# A minibinder against a molluscan profilin-like protein

The target was a profilin-1-like protein from a mollusc, a relative of the actin-binding profilins. Its site combined an N-terminal loop and helix with a C-terminal helix.

Target sequence: MSAKQTPTWEQYICALLEKGYVTRAAICSIKDGKRWAASPGFDVTAAEVMAIAAGFEDCGAKLREDGLCVGCAQYTLTRVNSTTMVGRSAASGSGCVIYRCCSCFVIGVYEDCACAGGCYNIITRMGDFLRYDGY

Starting binder, 72 residues: PSAKKKKLSKKLAELMELLEKNKNSKFYSVVLYFVLKFSKLAKASDDDDFDFDADFMMSKLDFFMDLMEDKQ

Here is the predicted structure of the unmutated complex.
Amino acid sequence: MSAKQTPTWEQYICALLEKGYVTRAAICSIKDGKRWAASPGFDVTAAEVMAIAAGFEDCGAKLREDGLCVGCAQYTLTRVNSTTMVGRSAASGSGCVIYRCCSCFVIGVYEDCACAGGCYNIITRMGDFLRYDGY
Amino acid sequence: PSAKKKKLSKKLAELMELLEKNKNSKFYSVVLYFVLKFSKLAKASDDDDFDFDADFMMSKLDFFMDLMEDKQ
Repeated sequence: MSAKQTPTWEQYICALLEKGYVTRAAICSIKDGKRWAASPGFDVTAAEVMAIAAGFEDCGAKLREDGLCVGCAQYTLTRVNSTTMVGRSAASGSGCVIYRCCSCFVIGVYEDCACAGGCYNIITRMGDFLRYDGY
Repeated sequence: PSAKKKKLSKKLAELMELLEKNKNSKFYSVVLYFVLKFSKLAKASDDDDFDFDADFMMSKLDFFMDLMEDKQ
């Protein structure tokens, strides 16, 4: 019997959204910033993704100056390390978490600050699985 | 098999049981894929070097267990 096919990128998006902590999600190529999949209406642009990629390389220096833009929303960069970038909007209580796999970013947005921890956990843990699976 | 391998196998079986109860979950396809992948790796681990230890796999499976058991 042939091996089970890998989950589609859309199935990964659906899984990220399931618990309600993450209200918008996308998986994007690190190389060219293209979206492999995204939740409806989450219009993360290639330019935004390439700025995020550069932000991992300069320890967030430029994004702290310019702001972190994800899906046309702007956040204050609050944390960046080798795998994870976090932004917050104090005005709205929303934020984002970006996990760097080997070939893609896993991006999630929460709309309520009470969901920040759940969003962080889901994005980083699912990102770990994608990295393990060769992405 | 080692004690860690036995714990991993038990946790994989528990997660399969949760999957059977939750076939309509949006996590189903993703969790099933990784359960089957980890089961294959655990079966082969005593015969070959393993890139990740059993503790890594256990931690990742704990995450899936929490997702499958936790309701909104």

The binder faced this site mainly with its second and third helices. All structures and outcomes were computed rather than measured. Each mutant was made from the parent sequence, the best binder so far, and compared with it.

## Helix 2 and the loop before it

Y33H replaced a binder tyrosine that lay against target Thr6 and Pro7 and hydrogen-bonded to Asp133. Computed binding was essentially unchanged, and the parent stayed. Histidine kept the Pro7 contact and Asp133 bond and added a bond to the target's Gln5 backbone, apparently a fair substitute.

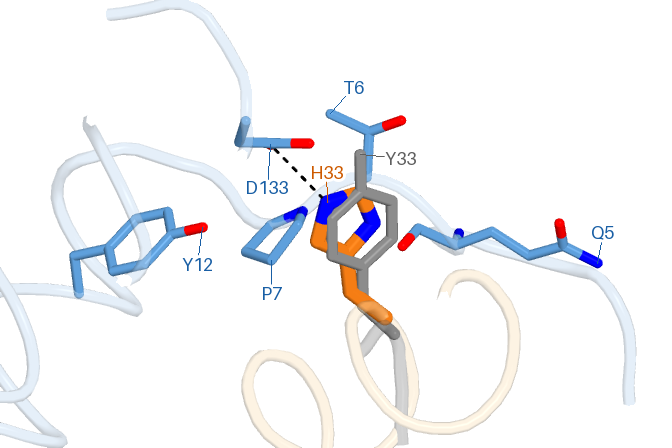
Y33H, with the old side chain gray, the new one orange, and target residues including Gln5, Pro7 and Asp133 blue. These views use one predicted model apiece and draw its polar contacts as dashes; the discussion ignores those that don't recur across predictions.

K26W+S29Q changed a loop lysine touching target Cys14 and Glu18, and a serine hydrogen-bonded to target Gln11. The mutant scored far below the parent. It had no reliable bound structure, so crowding by either larger side chain was only a guess.

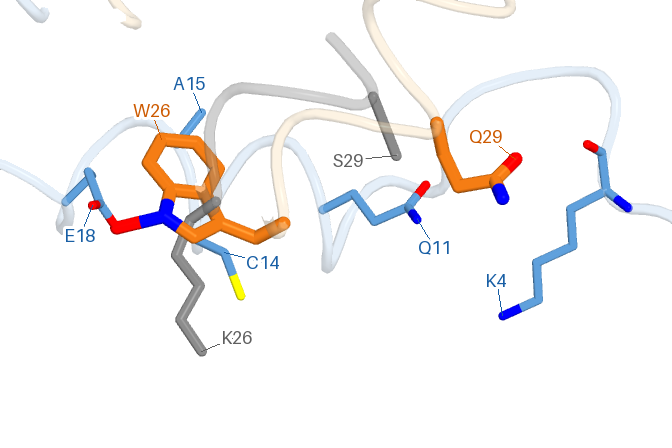
K26W+S29Q near target Gln11, Cys14 and Glu18.

## Across helices 2 and 3

In K43N+K60Q, binder Lys43 had no lasting target contact. Lys60, on helix 3, touched target Phe129 and formed a salt bridge with Asp128, but also sat near the positive Arg125. The mutant was predicted to bind better and became the parent sequence. Gln60 hydrogen-bonded to the side chain and backbone of target Arg125, which also gained a bond from binder Ser59. Relieving charge repulsion probably outweighed losing the salt bridge, although neither mutation was tested alone.

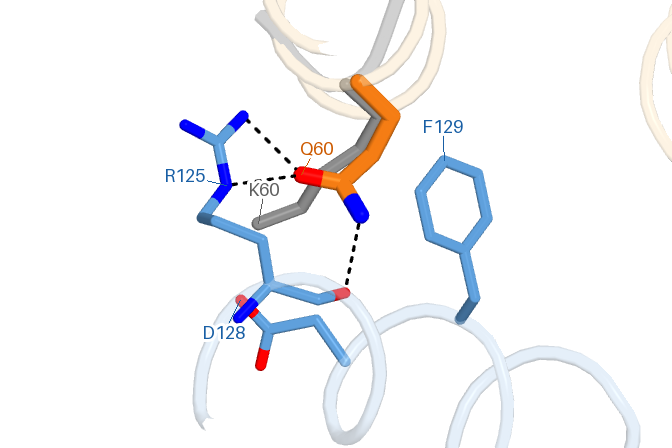
K60Q beside target Arg125, Asp128 and Phe129.

V30A+F64L shrank two hydrophobic binder residues: Val30, against target Pro7, Tyr12 and Met126, and Phe64, against target Met126 and Phe129. The modelled interaction got much weaker, leaving no dependable pose. Trimming both residues around Met126 may have opened a cavity.

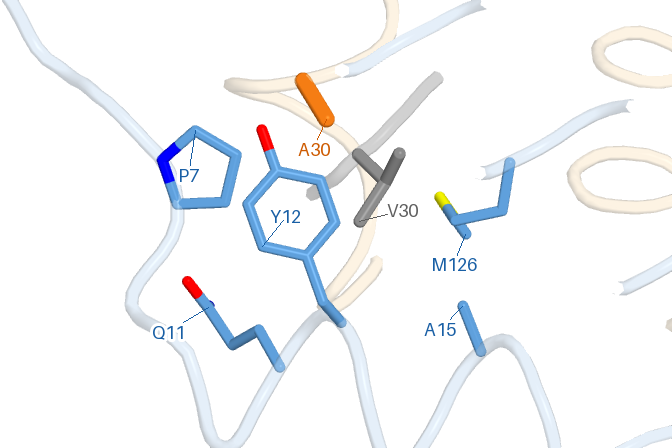
V30A among target Pro7, Tyr12 and Met126.

S25F+L41I altered a loop serine that grazed target Glu18 and a helix 2 leucine resting on target Tyr132. Computed binding fell steeply, and the binder's placement became uncertain. Phenylalanine is a poor partner for a carboxylate, and beta-branched isoleucine suits helices less well than leucine, so either could have contributed.

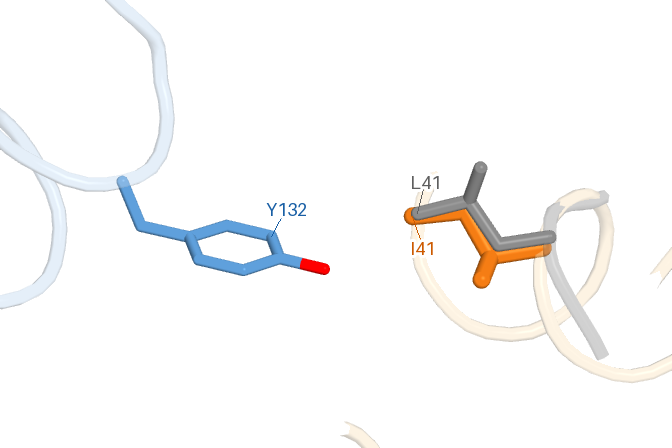
L41I next to target Tyr132.

F27A removed a ring at the start of helix 2 that lay across target Ala15, Glu18 and Lys19. This mutant scored far above the parent and replaced it. Alanine still touched Ala15 and Glu18, while binder Ser29 and Val30 gained packing against target Gln11, and Val30 also reached Ala15. Hydrogen bonds from binder Gln60 to target Arg125 and from binder Leu67 to target Lys19 were lost. The ring had probably kept helix 2 from settling closely.

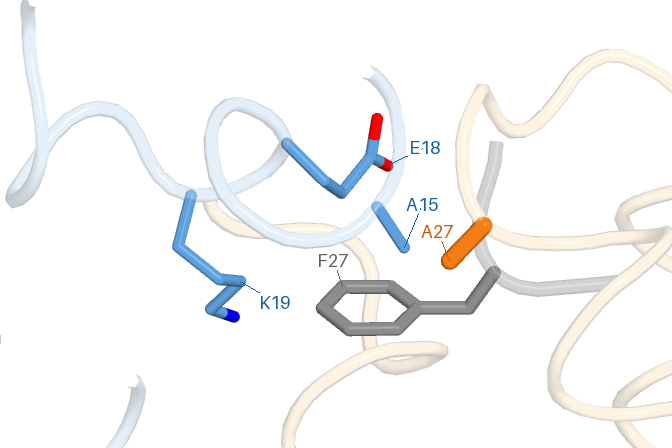
F27A facing target Ala15, Glu18 and Lys19.

## Facing the target's C-terminal helix

F63Q put an amide in place of a helix 3 ring that contacted target Ile122, Arg125 and Met126. The mutant was predicted to bind far worse, and no trustworthy complex emerged. Glutamine likely could not match the ring's fit against these largely nonpolar surfaces.

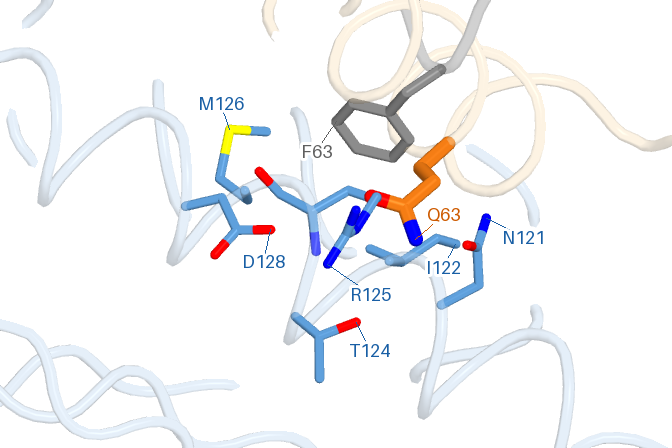
F63Q laid onto the earlier design's pose, near target Ile122, Arg125 and Met126.

Y33M+F63D changed that same ring along with binder Tyr33, which now touched target Gln5, Thr6, Pro7, Phe129 and Asp133. Computed binding dropped sharply, with no clear pose. Burying aspartate's charge would be costly, and losing Phe63 had already hurt on its own, but methionine's share remained unknown.

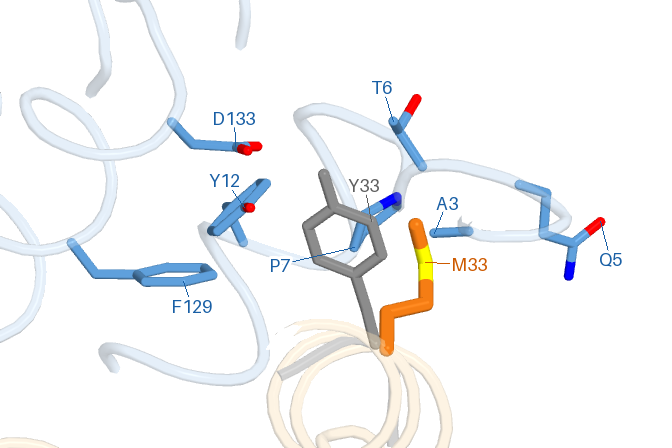
Y33M laid onto the earlier design's pose, near target Pro7, Phe129 and Asp133.

A27G+K37R removed the methyl touching target Ala15 and Glu18 and replaced a helix 2 lysine that lay on target Tyr132 and paired with Asp133. The modelled interaction weakened. Gly27 only brushed its partners, Arg37 kept the salt bridge but left Tyr132, and binder Tyr33 lost target Gln5. Reduced packing at either site, or glycine's flexibility, could explain the decline.

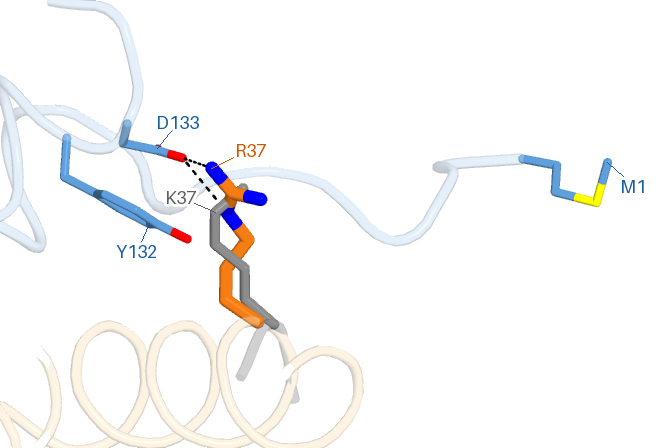
K37R beside target Tyr132 and Asp133.

Y33P+F56Y replaced the tyrosine bonded to target Asp133 and added a hydroxyl to a helix 3 ring against target Asp128 and Tyr132. The mutant scored far below the parent and could not be placed reliably. Proline, which lacks a backbone NH, plausibly disrupted helix 2, though F56Y may also have mattered.

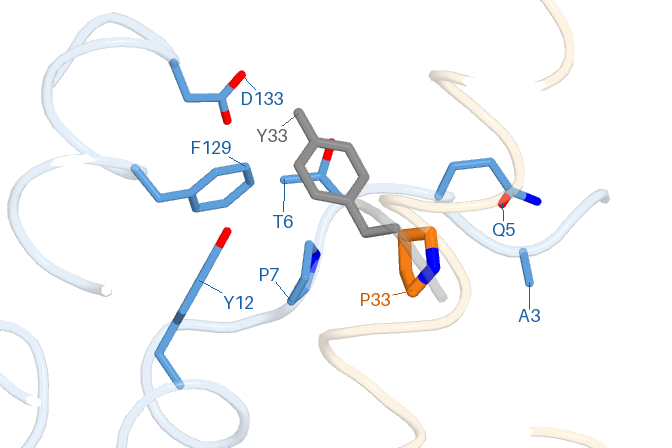
Y33P near target Thr6, Pro7 and Asp133.

## Around target Glu18

A27L+K71Y enlarged the alanine beside target Ala15 and Glu18 and swapped a tail lysine that touched target Lys19 and bonded to its backbone. Computed binding went down. Leu27 kept alanine's partners and Tyr71 hydrogen-bonded to Glu18, but binder Ser25 and Lys26 lost their bonds to that glutamate. Leucine's bulk may have displaced the loop, or the tyrosine may have competed with it.

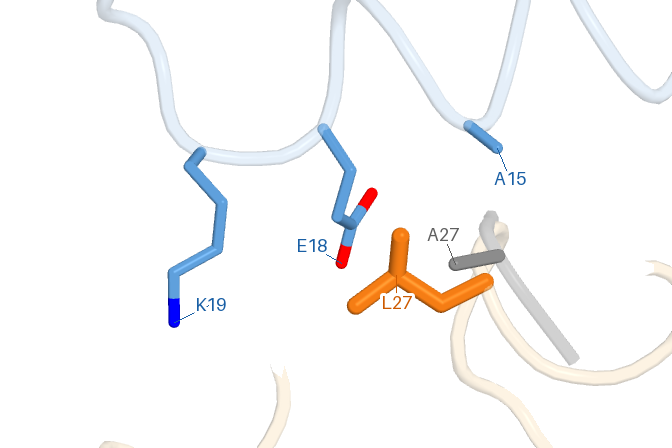
A27L facing target Ala15, Glu18 and Lys19.

S25R+K40Q changed a serine now hydrogen-bonded to target Glu18 and a helix 2 lysine without a steady partner. Predicted binding stayed level, so the parent was retained. Arg25 formed a salt bridge with Glu18, the backbone of binder Ala27 bonded to it, and binder Leu67 met target Glu18 and Lys19. These added contacts did not explain the flat result, although exposed salt bridges often contribute little.

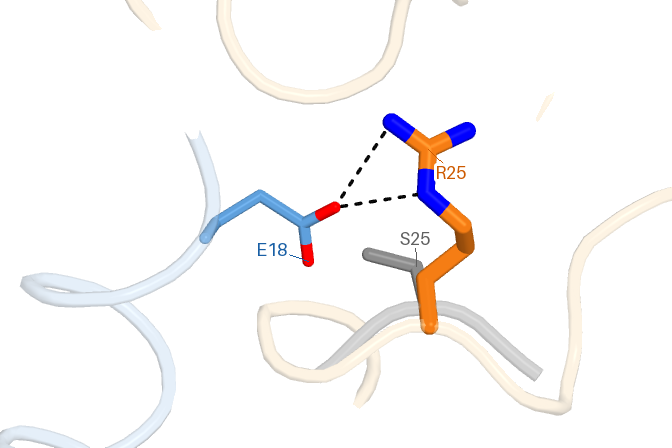
S25R next to target Glu18.

K26V+F63W replaced the loop lysine on target Cys14 and Glu18, whose backbone bonded to the latter, and the ring on target Ile122, Arg125 and Met126. The modelled interaction became far weaker, with no credible arrangement. Tryptophan may have been too large for a spot fitted to phenylalanine, or valine may have strained the loop.

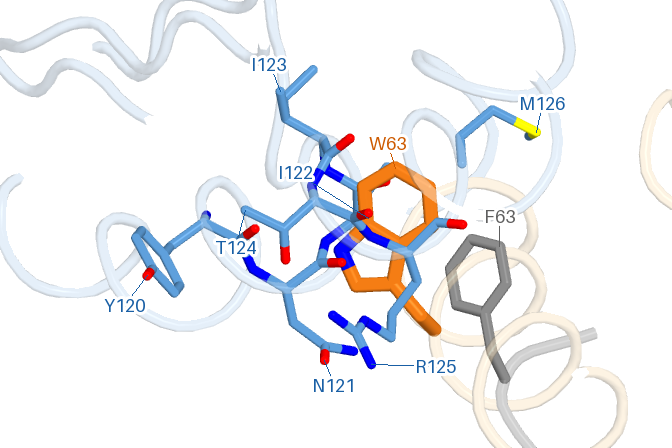
F63W laid onto the earlier design's pose, near target Ile122, Arg125 and Met126.

## From the middle of helix 2 to the loop

Y33F+F38V removed the hydroxyl bonded to target Asp133 and a ring touching target Tyr132. The mutant scored about level with the parent and was not kept. Phe33 retained most of its packing without the hydrogen bond, while Val38 made no lasting contact. Binder Val30 lost target Gln11, but binder Met57 reached target Tyr132, perhaps compensating.

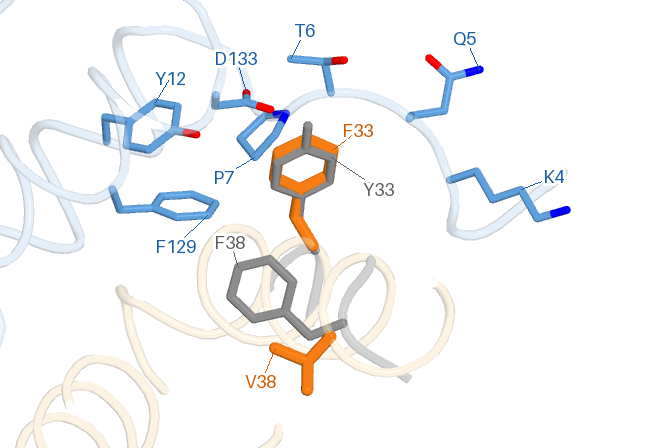
Y33F+F38V with target Pro7, Phe129, Tyr132 and Asp133.

F34A+D70P shortened a side chain lying on target Phe129 and changed a tail aspartate with no stable contact. Computed binding went up, making this the new parent sequence. Ala34 still touched Phe129, Pro70 found no partner, and binder Tyr33 lost target Gln5. The contacts did not explain the gain; less crowding or a stiffer tail were both possible.

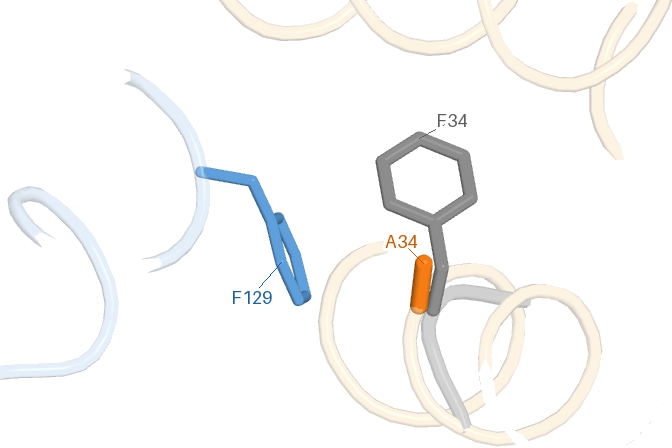
F34A beside target Phe129.

K26S shortened the loop lysine against target Cys14 and Glu18. The modelled interaction hardly changed, and the parent stood. Serine preserved both contacts and the backbone bond to Glu18 and added another hydrogen bond there, suggesting that lysine's charge was dispensable.

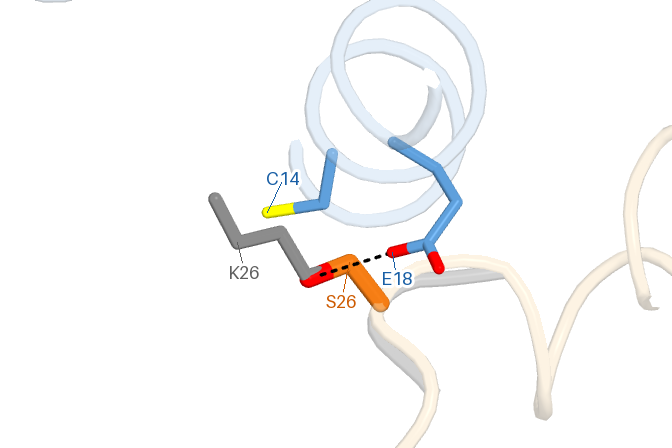
K26S near target Cys14 and Glu18.

## The whole interface

The best design carried F27A+F34A+K43N+K60Q+D70P. It had a confidently modelled interface and was predicted to bind far better than the start.

Final binder: PSAKKKKLSKKLAELMELLEKNKNSKAYSVVLYAVLKFSKLANASDDDDFDFDADFMMSQLDFFMDLMEPKQ

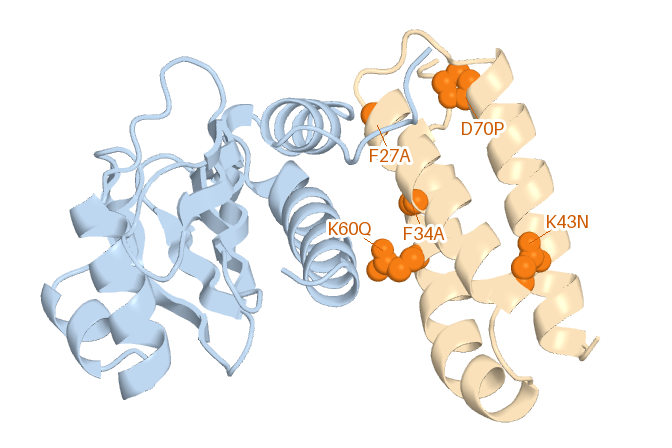
The final complex, with the target pale blue, the binder pale orange and side chains differing from the start as orange spheres.

The predictions favored a hydrophobic center, with binder Phe63 against target Ile122, Arg125 and Met126, and binder Val30 and Phe64 around Met126. Evidence for the latter pair, and for Leu41, came only from double mutants. Binder position 27 did best with alanine, the clearest single gain, and alanine also suited position 34.

Around that center, they favored neutral Gln60 near target Arg125, a polar binder loop at positions 25 and 26 bonding to target Glu18, and binder Lys37 paired with target Asp133. Binder position 33 accepted tyrosine, histidine or phenylalanine. The models argued against replacing Phe63 or putting bulk at position 27 and, less certainly, against shrinking Val30 and Phe64 together or placing glycine or proline in helix 2.